# Mutating a nanobody against a helix-turn-helix DNA binding domain protein

The nanobody covered a mixed surface on its target, a helix-turn-helix DNA binding domain protein: strands with exposed hydrophobic side chains, two loops bearing positive charges, and one face of a helix.

Target sequence: MATTDDKTATLKPEDCELGSTVWDTRRDVPGVVMGHVGGRVQLRAVAGGKEWDASSLRRLTGREELSLHLAARNDASRSGL

Starting nanobody: QVQLVESGGGLVQPGGSLRLSCAASGFTISNAIMTWVRQAPGKGPEWIADITRKEAWNRDDSTKGRFTISRDNAKNTLYLQMTSLKPEDTALYYCTALDFGSSPYEPFKFYRGPGTQVTVSS

Backbone model:
């Protein structure tokens, strides 16, 4: 209960760098920034797939960055894309 | 130790319905991003829908309104309810998990099941 409100570095959509990974706090998922449309950020899941629009965003924690980097490497090798 | 096992696939006529299951063991699906993905021969994977710690949502417009993701946390099982099936829905359907782990010191882990075949044909 105590840690669910840790809001590490809230991000405005305009501050999201292309290719960076951010957290969509509404949907509770990480995503890679693919573009900006109409004040919203287009995200794609680390494993791939269709992009979605997000506007409620935060930076990853250091733990999340490391964990997602490791998970993405393992998933990419098995996805066969 | 971790296992994802899909079931419920098979041959069905156009317009029919199927309910796929993905039984998980070795981790808790309510602490993961659970996803249904499909892949037809010679095509890339298509991400259909997710259910996160906060909500369920469809990523694929072509199945929106026809396919519904859900889960039963007590049974640790993910579901995909499919209706109004079409021949173009023919594919291998599998579930994936991005497991957030049981402690903040564990890295996230990715799991993928072997899939269940869905064939829509008269």
């Amino acid at each position: 209960m105590a840690t669910t409100d840790d809001k590490t570095a809230t991000l405005k959509p305009e501050d999201c760098e292309l290719g960076s990974t951010v957290w969509d706090t509404r949907r509770d998922v990480p995503g890679v920034v693919m573009g900006h449309v109409g004040g919203r950020v287009q995200l794609r899941a680390v494993a791939g797939g269709k992009e979605w629009d997000a506007s409620s965003l935060r930076r990853l924690t250091g733990r999340e960055e490391l964990s997602l980097h490791l998970a993405a490497r393992n998933d990419a090798s098995r996805s066969g894309l | 130790q971790v296992q994802l096992v899909e079931s419920g696939g098979g041959l069905v006529q156009p317009g029919g319905s199927l309910r796929l299951s993905c039984a998980a063991s070795g981790f808790t699906i309510s602490n993961a991003i659970m996803t249904w993905v499909r892949q037809a021969p010679g095509k890339g994977p298509e991400w259909i829908a997710d259910i996160t710690r906060k909500e369920a949502w469809n990523r694929d417009d072509s199945t929106k309104g026809r396919f519904t993701i859900s889960r039963d946390n007590a049974k640790n099982t993910l579901y995909l309810q499919m209706t109004s099936l079409k021949p173009e829905d023919t594919a291998l359907y599998y579930c994936t998990a991005l497991d957030f782990g049981s402690s903040p010191y564990e890295p996230f882990k990715f799991y993928r099941g072997p899939g269940t075949q869905v064939t829509v044909s008269s």

The binder's CDR2 lay against target residues Thr25 to Val29, its framework met the target's Ala47 to Lys50, and its CDR3 reached target Trp23 and the helix around Ser67. Numbering is sequential along each chain, not an antibody scheme. All structures and binding effects here, however plausible, were computed rather than measured. Each candidate was compared with the parent sequence, meaning the best design up to that point.

## Arg53 to Lys and Pro107 to Ile

Binder Arg53 formed a salt bridge with target Asp28, and Pro107 rested on target Ser67. Bearing both substitutions, the binder was predicted to bind less strongly, and they were dropped. Ile107 additionally reached target Leu70, but Lys53 found no steady partner. The lost salt bridge may have outweighed the added packing.

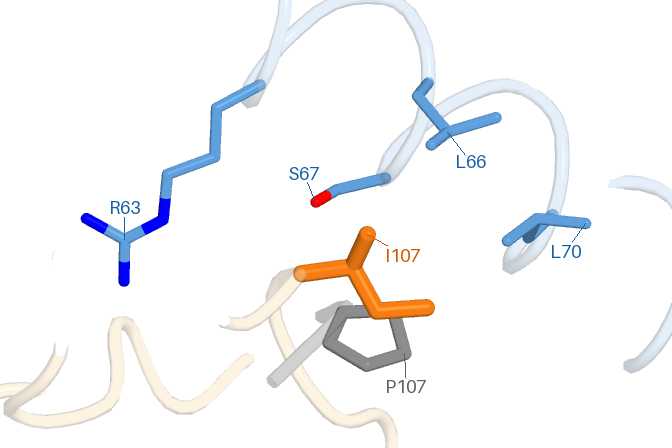
Pro107 to Ile beside target Arg63, Leu66, Ser67 and Leu70, with the old side chain gray, the new one orange and target residues blue. Each close-up shows one of several predicted models, with close polar atoms joined by dashes; some don't hold up in repeat predictions, and the text doesn't count them.

## Ile33 to Tyr and Pro104 to Gly

In CDR1, Ile33 touched target Val29, while in CDR3 the Pro104 backbone hydrogen-bonded to target Arg63. Carrying both mutations, the candidate was predicted to be a stronger binder and became the parent sequence.

Tyr33 spanned target Val29 and Ala45, whereas Gly104 only grazed Arg63. Binder Arg59, Phe100 and Phe110 also gained contacts. The larger ring may have filled space over the strands while glycine let CDR3 settle, but neither mutation was tested alone.

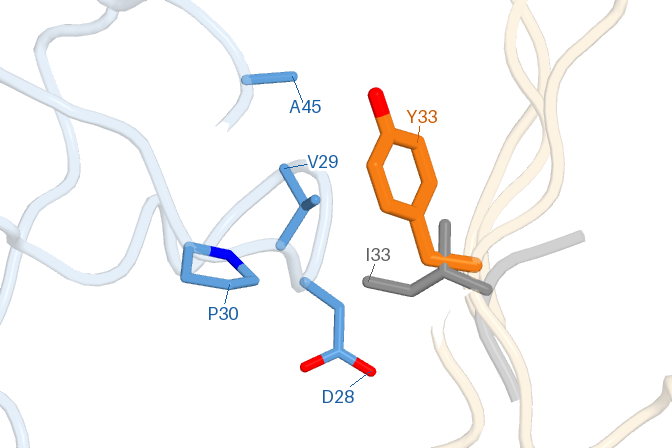
Ile33 to Tyr near target Asp28, Val29, Pro30 and Ala45.

## Tyr33 to Phe and Lys54 to Gly

Tyr33 covered target Val29 and Ala45. Lys54 lay against target Asp28 and hydrogen-bonded to the target's Thr25 backbone. Together, the mutations were predicted to impair binding severely and were discarded. No reliable pose emerged, so contacts could not explain the loss, though glycine may have loosened CDR2.

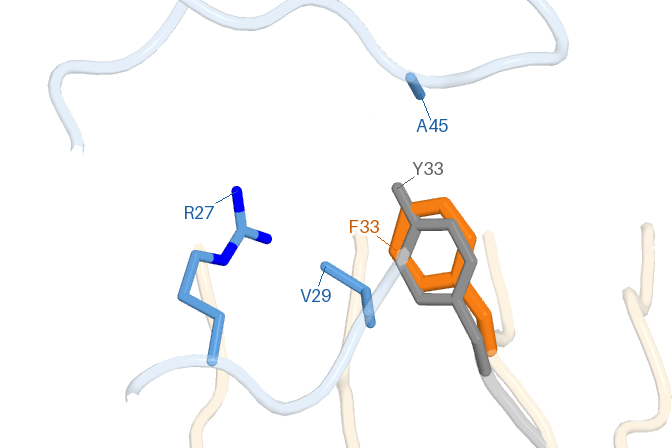
Tyr33 to Phe near target Arg27, Val29 and Ala45.

## Gly104 to Trp and Phe108 to His

Gly104 skimmed target Arg63, while Phe108 nestled among target Trp23, Glu64, Ser67 and Leu68. Upon mutation, the modelled complex formed far less readily, and the parent sequence stayed. The binder could not be placed with confidence. Polar histidine may have suited that largely hydrophobic site poorly, or tryptophan may have crowded the loop.

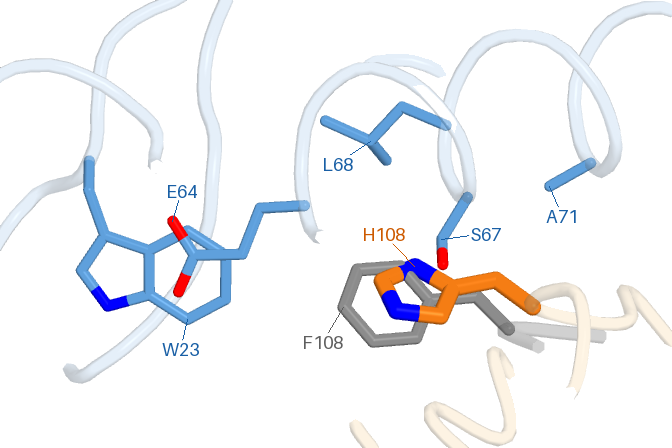
Phe108 to His among target Trp23, Glu64, Ser67 and Leu68.

## Phe100 to Leu and Gly104 to Pro

In CDR3, Phe100 bridged target Trp23 and Pro30, and Gly104 had only its glancing contact with target Arg63. Introducing the pair lowered predicted affinity, so neither was kept. Leu100 held Trp23 but lost Pro30, and the restored proline made no lasting contact. Leucine was perhaps too small to span both target rings.

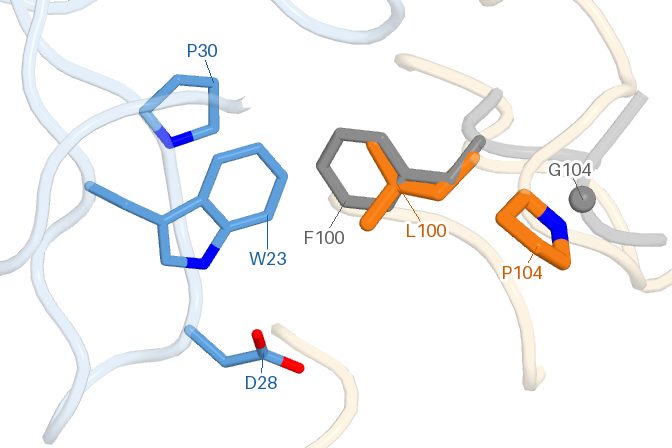
Phe100 to Leu and Gly104 to Pro, with target Trp23, Asp28 and Pro30.

## Trp57 to Gln and Phe108 to Leu

Trp57 leaned on target Arg27, and Phe108 sat between target Trp23 and the helix. This change left the binder's predicted hold far looser and was rejected. There was no dependable pose to inspect, but removing two aromatic rings plausibly cost buried surface.

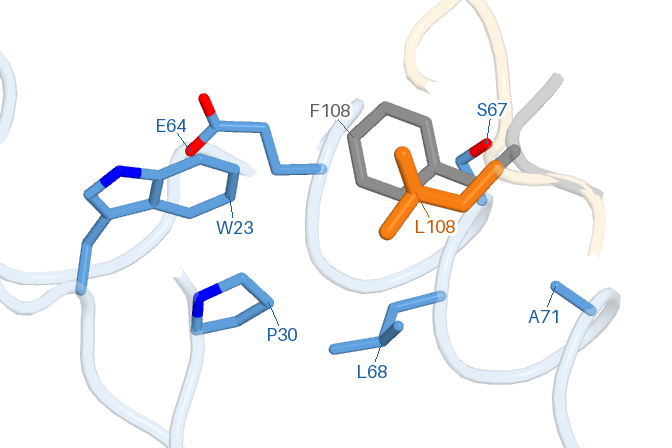
Phe108 to Leu, laid onto the earlier design's pose, near target Trp23, Glu64, Ser67 and Leu68.

## Phe100 to Met and Phe108 to Asn

Both phenylalanines touched target Trp23, with Phe100 also meeting the target's Pro30 and Phe108 its helix. With these substitutions, the binder was expected to bind far less strongly, and the parent sequence stood. The pose was again uncertain. A flexible thioether and a small amide probably could not replace two flat hydrophobic rings.

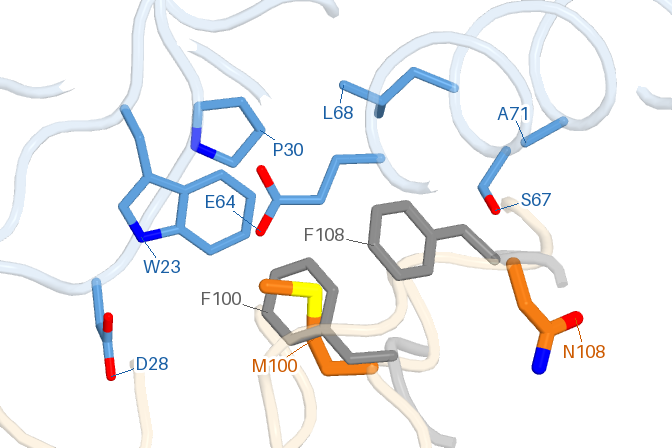
Phe100 to Met and Phe108 to Asn, with target Trp23, Pro30, Ser67 and Leu68.

## Thr52 to Ser and Glu55 to His

Thr52 contacted target Arg27 and Val29, and Glu55 formed salt bridges with target Arg26 and Arg27. Carrying these mutations, the candidate was predicted to bind about as well as the parent sequence, which was retained.

Ser52 lost the packing but kept threonine's hydrogen bond to the target's Arg27 backbone. His55 hydrogen-bonded to target Arg26 and rested on Arg27, suggesting that the salt bridges were replaceable.

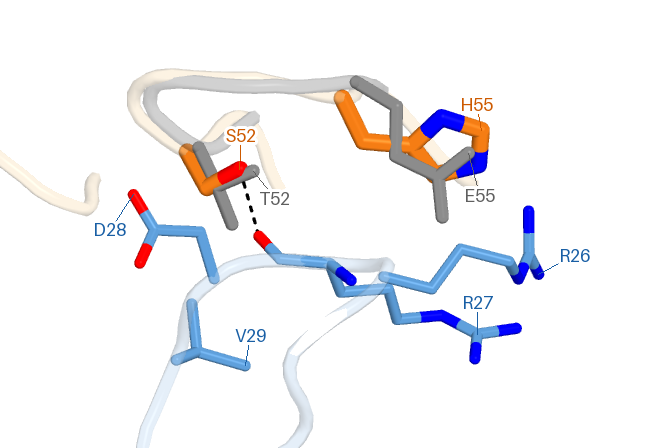
Thr52 to Ser and Glu55 to His beside target Arg26 to Val29.

## Lys54 to Thr and Phe100 to Ile

Lys54 engaged target Thr25 and Asp28, while Phe100 covered target Trp23 and Pro30. The mutations greatly impaired computed binding and were dropped. Thr54 bonded instead to the backbone of target Arg26 and Arg27, and Ile100 lost target Pro30. Both branched replacements may have lacked the necessary reach.

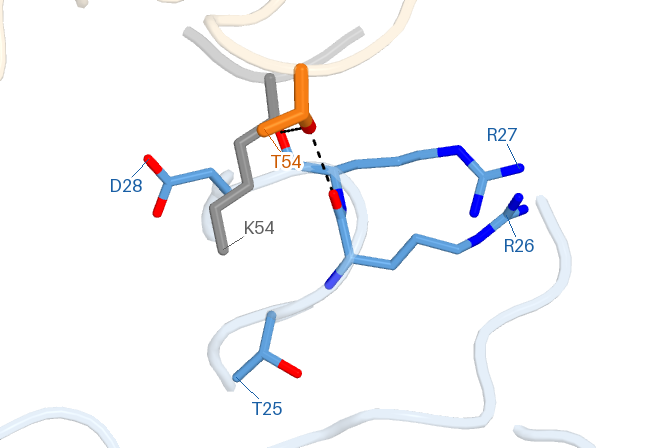
Lys54 to Thr beside target Thr25 to Asp28.

## Tyr33 to Arg and Glu55 to Ala

Tyr33 lay over target Val29 and Ala45, and Glu55 paired with target Arg26 and Arg27. After these mutations, the complex was predicted to form much less readily, so neither was kept. No trustworthy pose resulted. Making the binder more positive near the target's arginines was one possible cause.

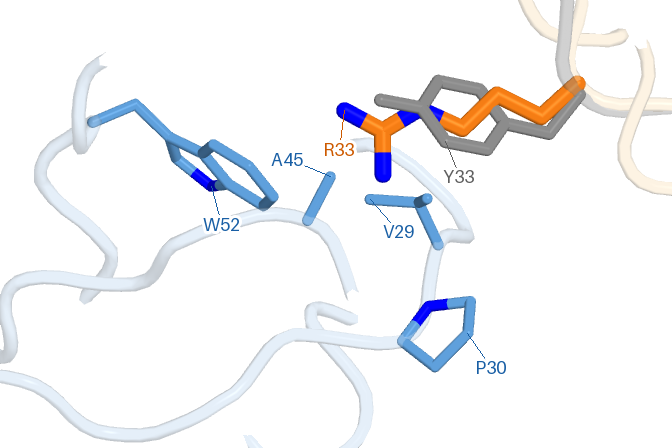
Tyr33 to Arg, laid onto the earlier design's pose, near target Val29, Pro30, Ala45 and Trp52.

## Tyr105 to Ala and Phe110 to His

Along the helix, Tyr105 touched target Arg63, and Phe110 covered target Ala71, Ala72 and Asp75. Introducing both mutations lowered modelled affinity, leaving the parent sequence in place. Ala105 scarcely reached Arg63, and His110 hydrogen-bonded to Asp75 but left both target alanines. The polar bond apparently did not repay the lost packing.

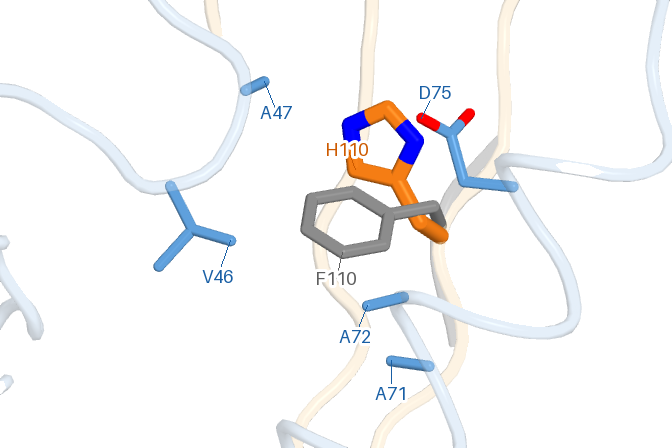
Phe110 to His near target Ala71, Ala72 and Asp75.

## Glu55 to Met and Lys109 to Ala

Glu55 formed salt bridges with target Arg26 and Arg27, whereas Lys109 only brushed target Ala71. The change tightened the binder's predicted hold, and this candidate became the parent sequence.

Met55 lay against both target arginines, Ala109 remained marginal, and binder Thr52 gained contact with target Asp28. Exposed salt bridges often contribute little, so packing along the arginines may have served better. Removing lysine's charge could also have helped.

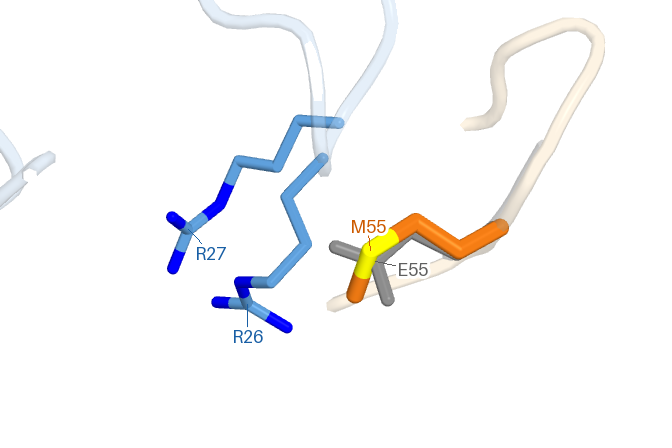
Glu55 to Met beside target Arg26 and Arg27.

## Met55 to Trp and Phe100 to Tyr

Met55 rested on target Arg26 and Arg27, and Phe100 on target Trp23 and Pro30. Bearing the larger residues, the binder was predicted to bind less strongly and was set aside. Trp55 touched the same arginines, while Tyr100 traded target Pro30 for a hydrogen bond to the Asp28 backbone. Its hydroxyl may have pulled the ring out of position.

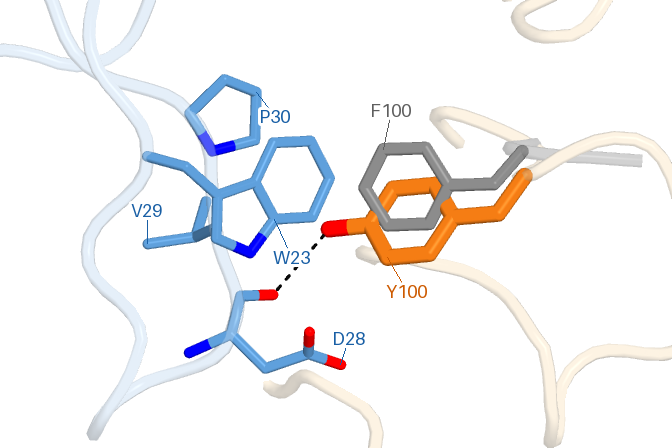
Phe100 to Tyr near target Trp23, Asp28, Val29 and Pro30.

## Met55 to Trp and Tyr105 to Gln

Met55 covered target Arg26 and Arg27, while Tyr105 now only grazed target Arg63. Carrying this pair, the candidate was a weaker predicted binder than the parent sequence, which stayed. Trp55 kept both arginine contacts and Gln105 hydrogen-bonded to Arg63, but binder Lys54 lost its bond to target Thr25. Tryptophan's bulk may have disturbed its neighbor.

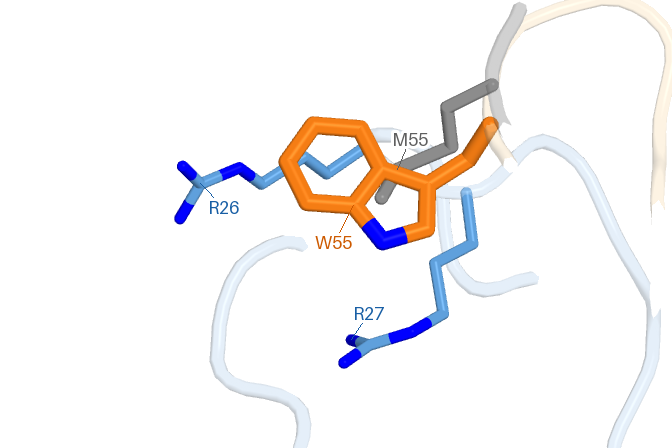
Met55 to Trp beside target Arg26 and Arg27.

## Ala109 to Val and Phe110 to Arg

Ala109 hardly met target Ala71, but Phe110 now contacted target Val46, Leu68, Ala71, Ala72 and Asp75. The mutations were predicted to impair binding and were not kept.

Val109 had no steady partner, and Arg110 retained only target Asp75, forming a salt bridge. Binder Leu98 also lost target Pro30 and Leu68, suggesting that the phenyl ring had supported a wider hydrophobic cluster.

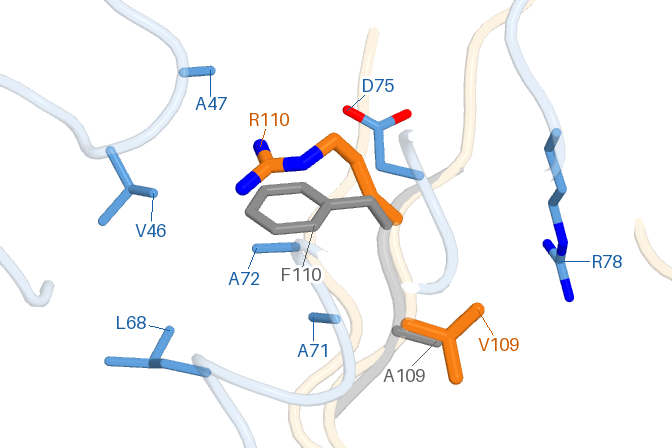
Ala109 to Val and Phe110 to Arg, with target Val46, Leu68, Ala71 and Asp75.

## Tyr33 to Leu and Arg59 to Leu

Tyr33 touched target Val29, and Arg59 in CDR2 hydrogen-bonded to the backbone of target Gly48 and Lys50. With both leucines, the modelled complex formed far less readily, and the candidate was discarded.

Leu33 kept Val29, but Leu59 scarcely reached Lys50. The pose shifted, and binder Trp47 lost target Gly48 and Gly49. The shorter side chains may have failed to brace the binder against this loop.

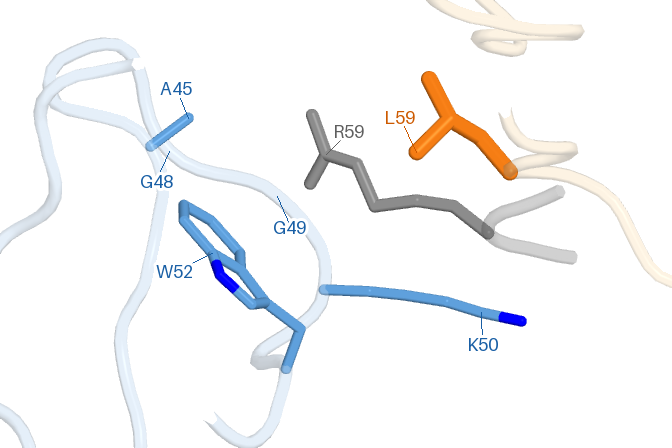
Arg59 to Leu near target Gly48, Gly49, Lys50 and Trp52.

## Arg53 to Lys and Phe110 to Asn

Arg53 paired with target Asp28, and Phe110 lay between target Val46 and the helix. Introducing these mutations sharply lowered predicted affinity, so the parent sequence remained. Lys53 again had no stable contact, Asn110 merely brushed target Asp75, and binder Leu98 lost its packing. Two separate anchors had probably weakened at once.

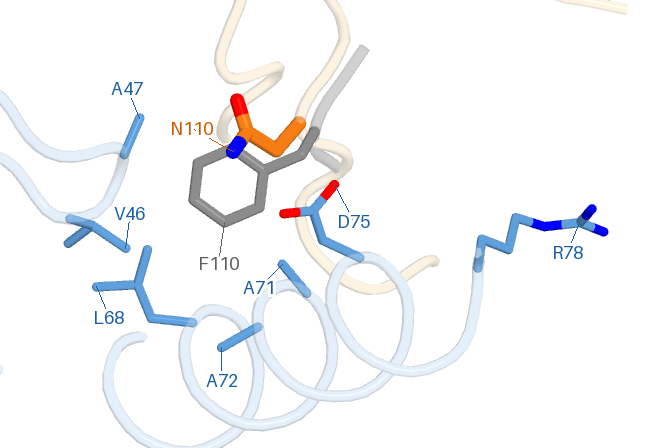
Phe110 to Asn near target Val46, Leu68, Ala72 and Asp75.

## Tyr105 to Gln and Phe110 to Tyr

Tyr105 skimmed target Arg63, while Phe110 spanned target Val46 and the helix. The change left the predicted hold about the same and was not adopted. Gln105 hydrogen-bonded to Arg63, and Tyr110 kept target Ala71, Ala72 and Asp75 while losing Val46 and Leu68. Retaining a six-membered aromatic ring probably preserved enough packing.

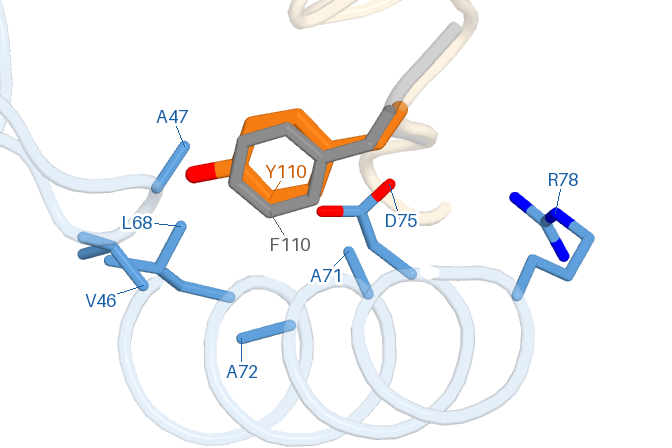
Phe110 to Tyr near target Ala71, Ala72, Asp75 and Arg78.

## Arg59 to Tyr and Tyr105 to Glu

Arg59 bonded to the backbone of target Gly48 and Lys50, and Tyr105 lightly touched target Arg63. Bearing both substitutions, the binder was predicted to bind more strongly, and both were kept.

Tyr59 lay against target Lys50, binder Trp57 gained target Lys50 and Trp52, and binder Asp50 formed a salt bridge with target Arg27. Glu105 still only grazed Arg63. Aromatic packing and a more negative charge may both have suited this locally basic surface.

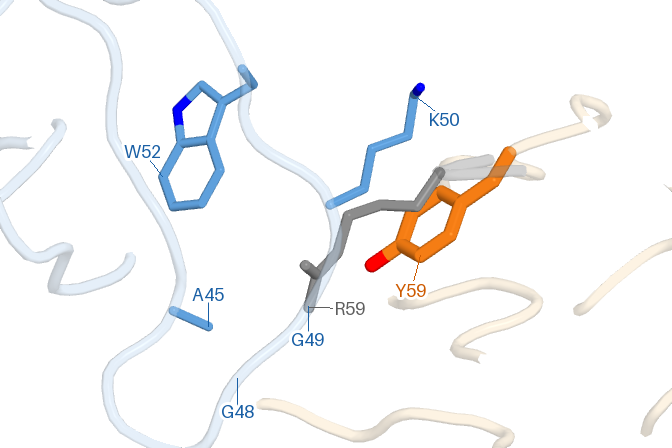
Arg59 to Tyr near target Gly48, Gly49, Lys50 and Trp52.

## The resulting design and what the predictions favor

The best design combined Ile33 to Tyr, Glu55 to Met, Arg59 to Tyr, Pro104 to Gly, Tyr105 to Glu and Lys109 to Ala. It was predicted to bind far better than the starting nanobody, with a confidently modelled interface.

Final sequence: QVQLVESGGGLVQPGGSLRLSCAASGFTISNAYMTWVRQAPGKGPEWIADITRKMAWNYDDSTKGRFTISRDNAKNTLYLQMTSLKPEDTALYYCTALDFGSSGEEPFAFYRGPGTQVTVSS

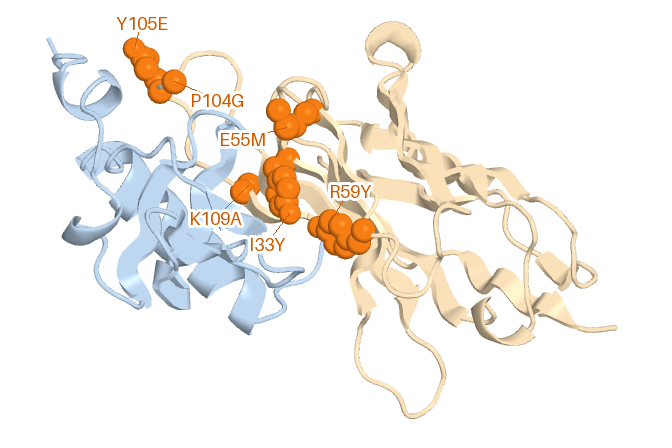
The final complex, with the target pale blue, the binder pale orange and side chains that differ from the start as orange spheres.

Because mutations came in pairs, preferences at single positions remain inferences. In CDR3, the predictions favored a hydrophobic cluster of Leu98, Phe100, Phe108 and Phe110 over the target's Trp23, Pro30 and helix. Every candidate that replaced Phe100 or Phe108 fared worse. Position 110 tolerated tyrosine, whereas candidates with histidine, arginine or asparagine there lost ground.

Around the target's Thr25 to Val29, the predictions favored binder Tyr33 for packing, a small hydroxyl side chain at 52, Arg53 for its salt bridge and Lys54 for its reach. Near the target's basic loops, they favored methionine at binder position 55 and aromatic rings at 57 and 59. They argued against lysine at 53, tryptophan at 55, added positive charge near the target's arginines, and giving up a well-packed phenyl ring for a single polar bond.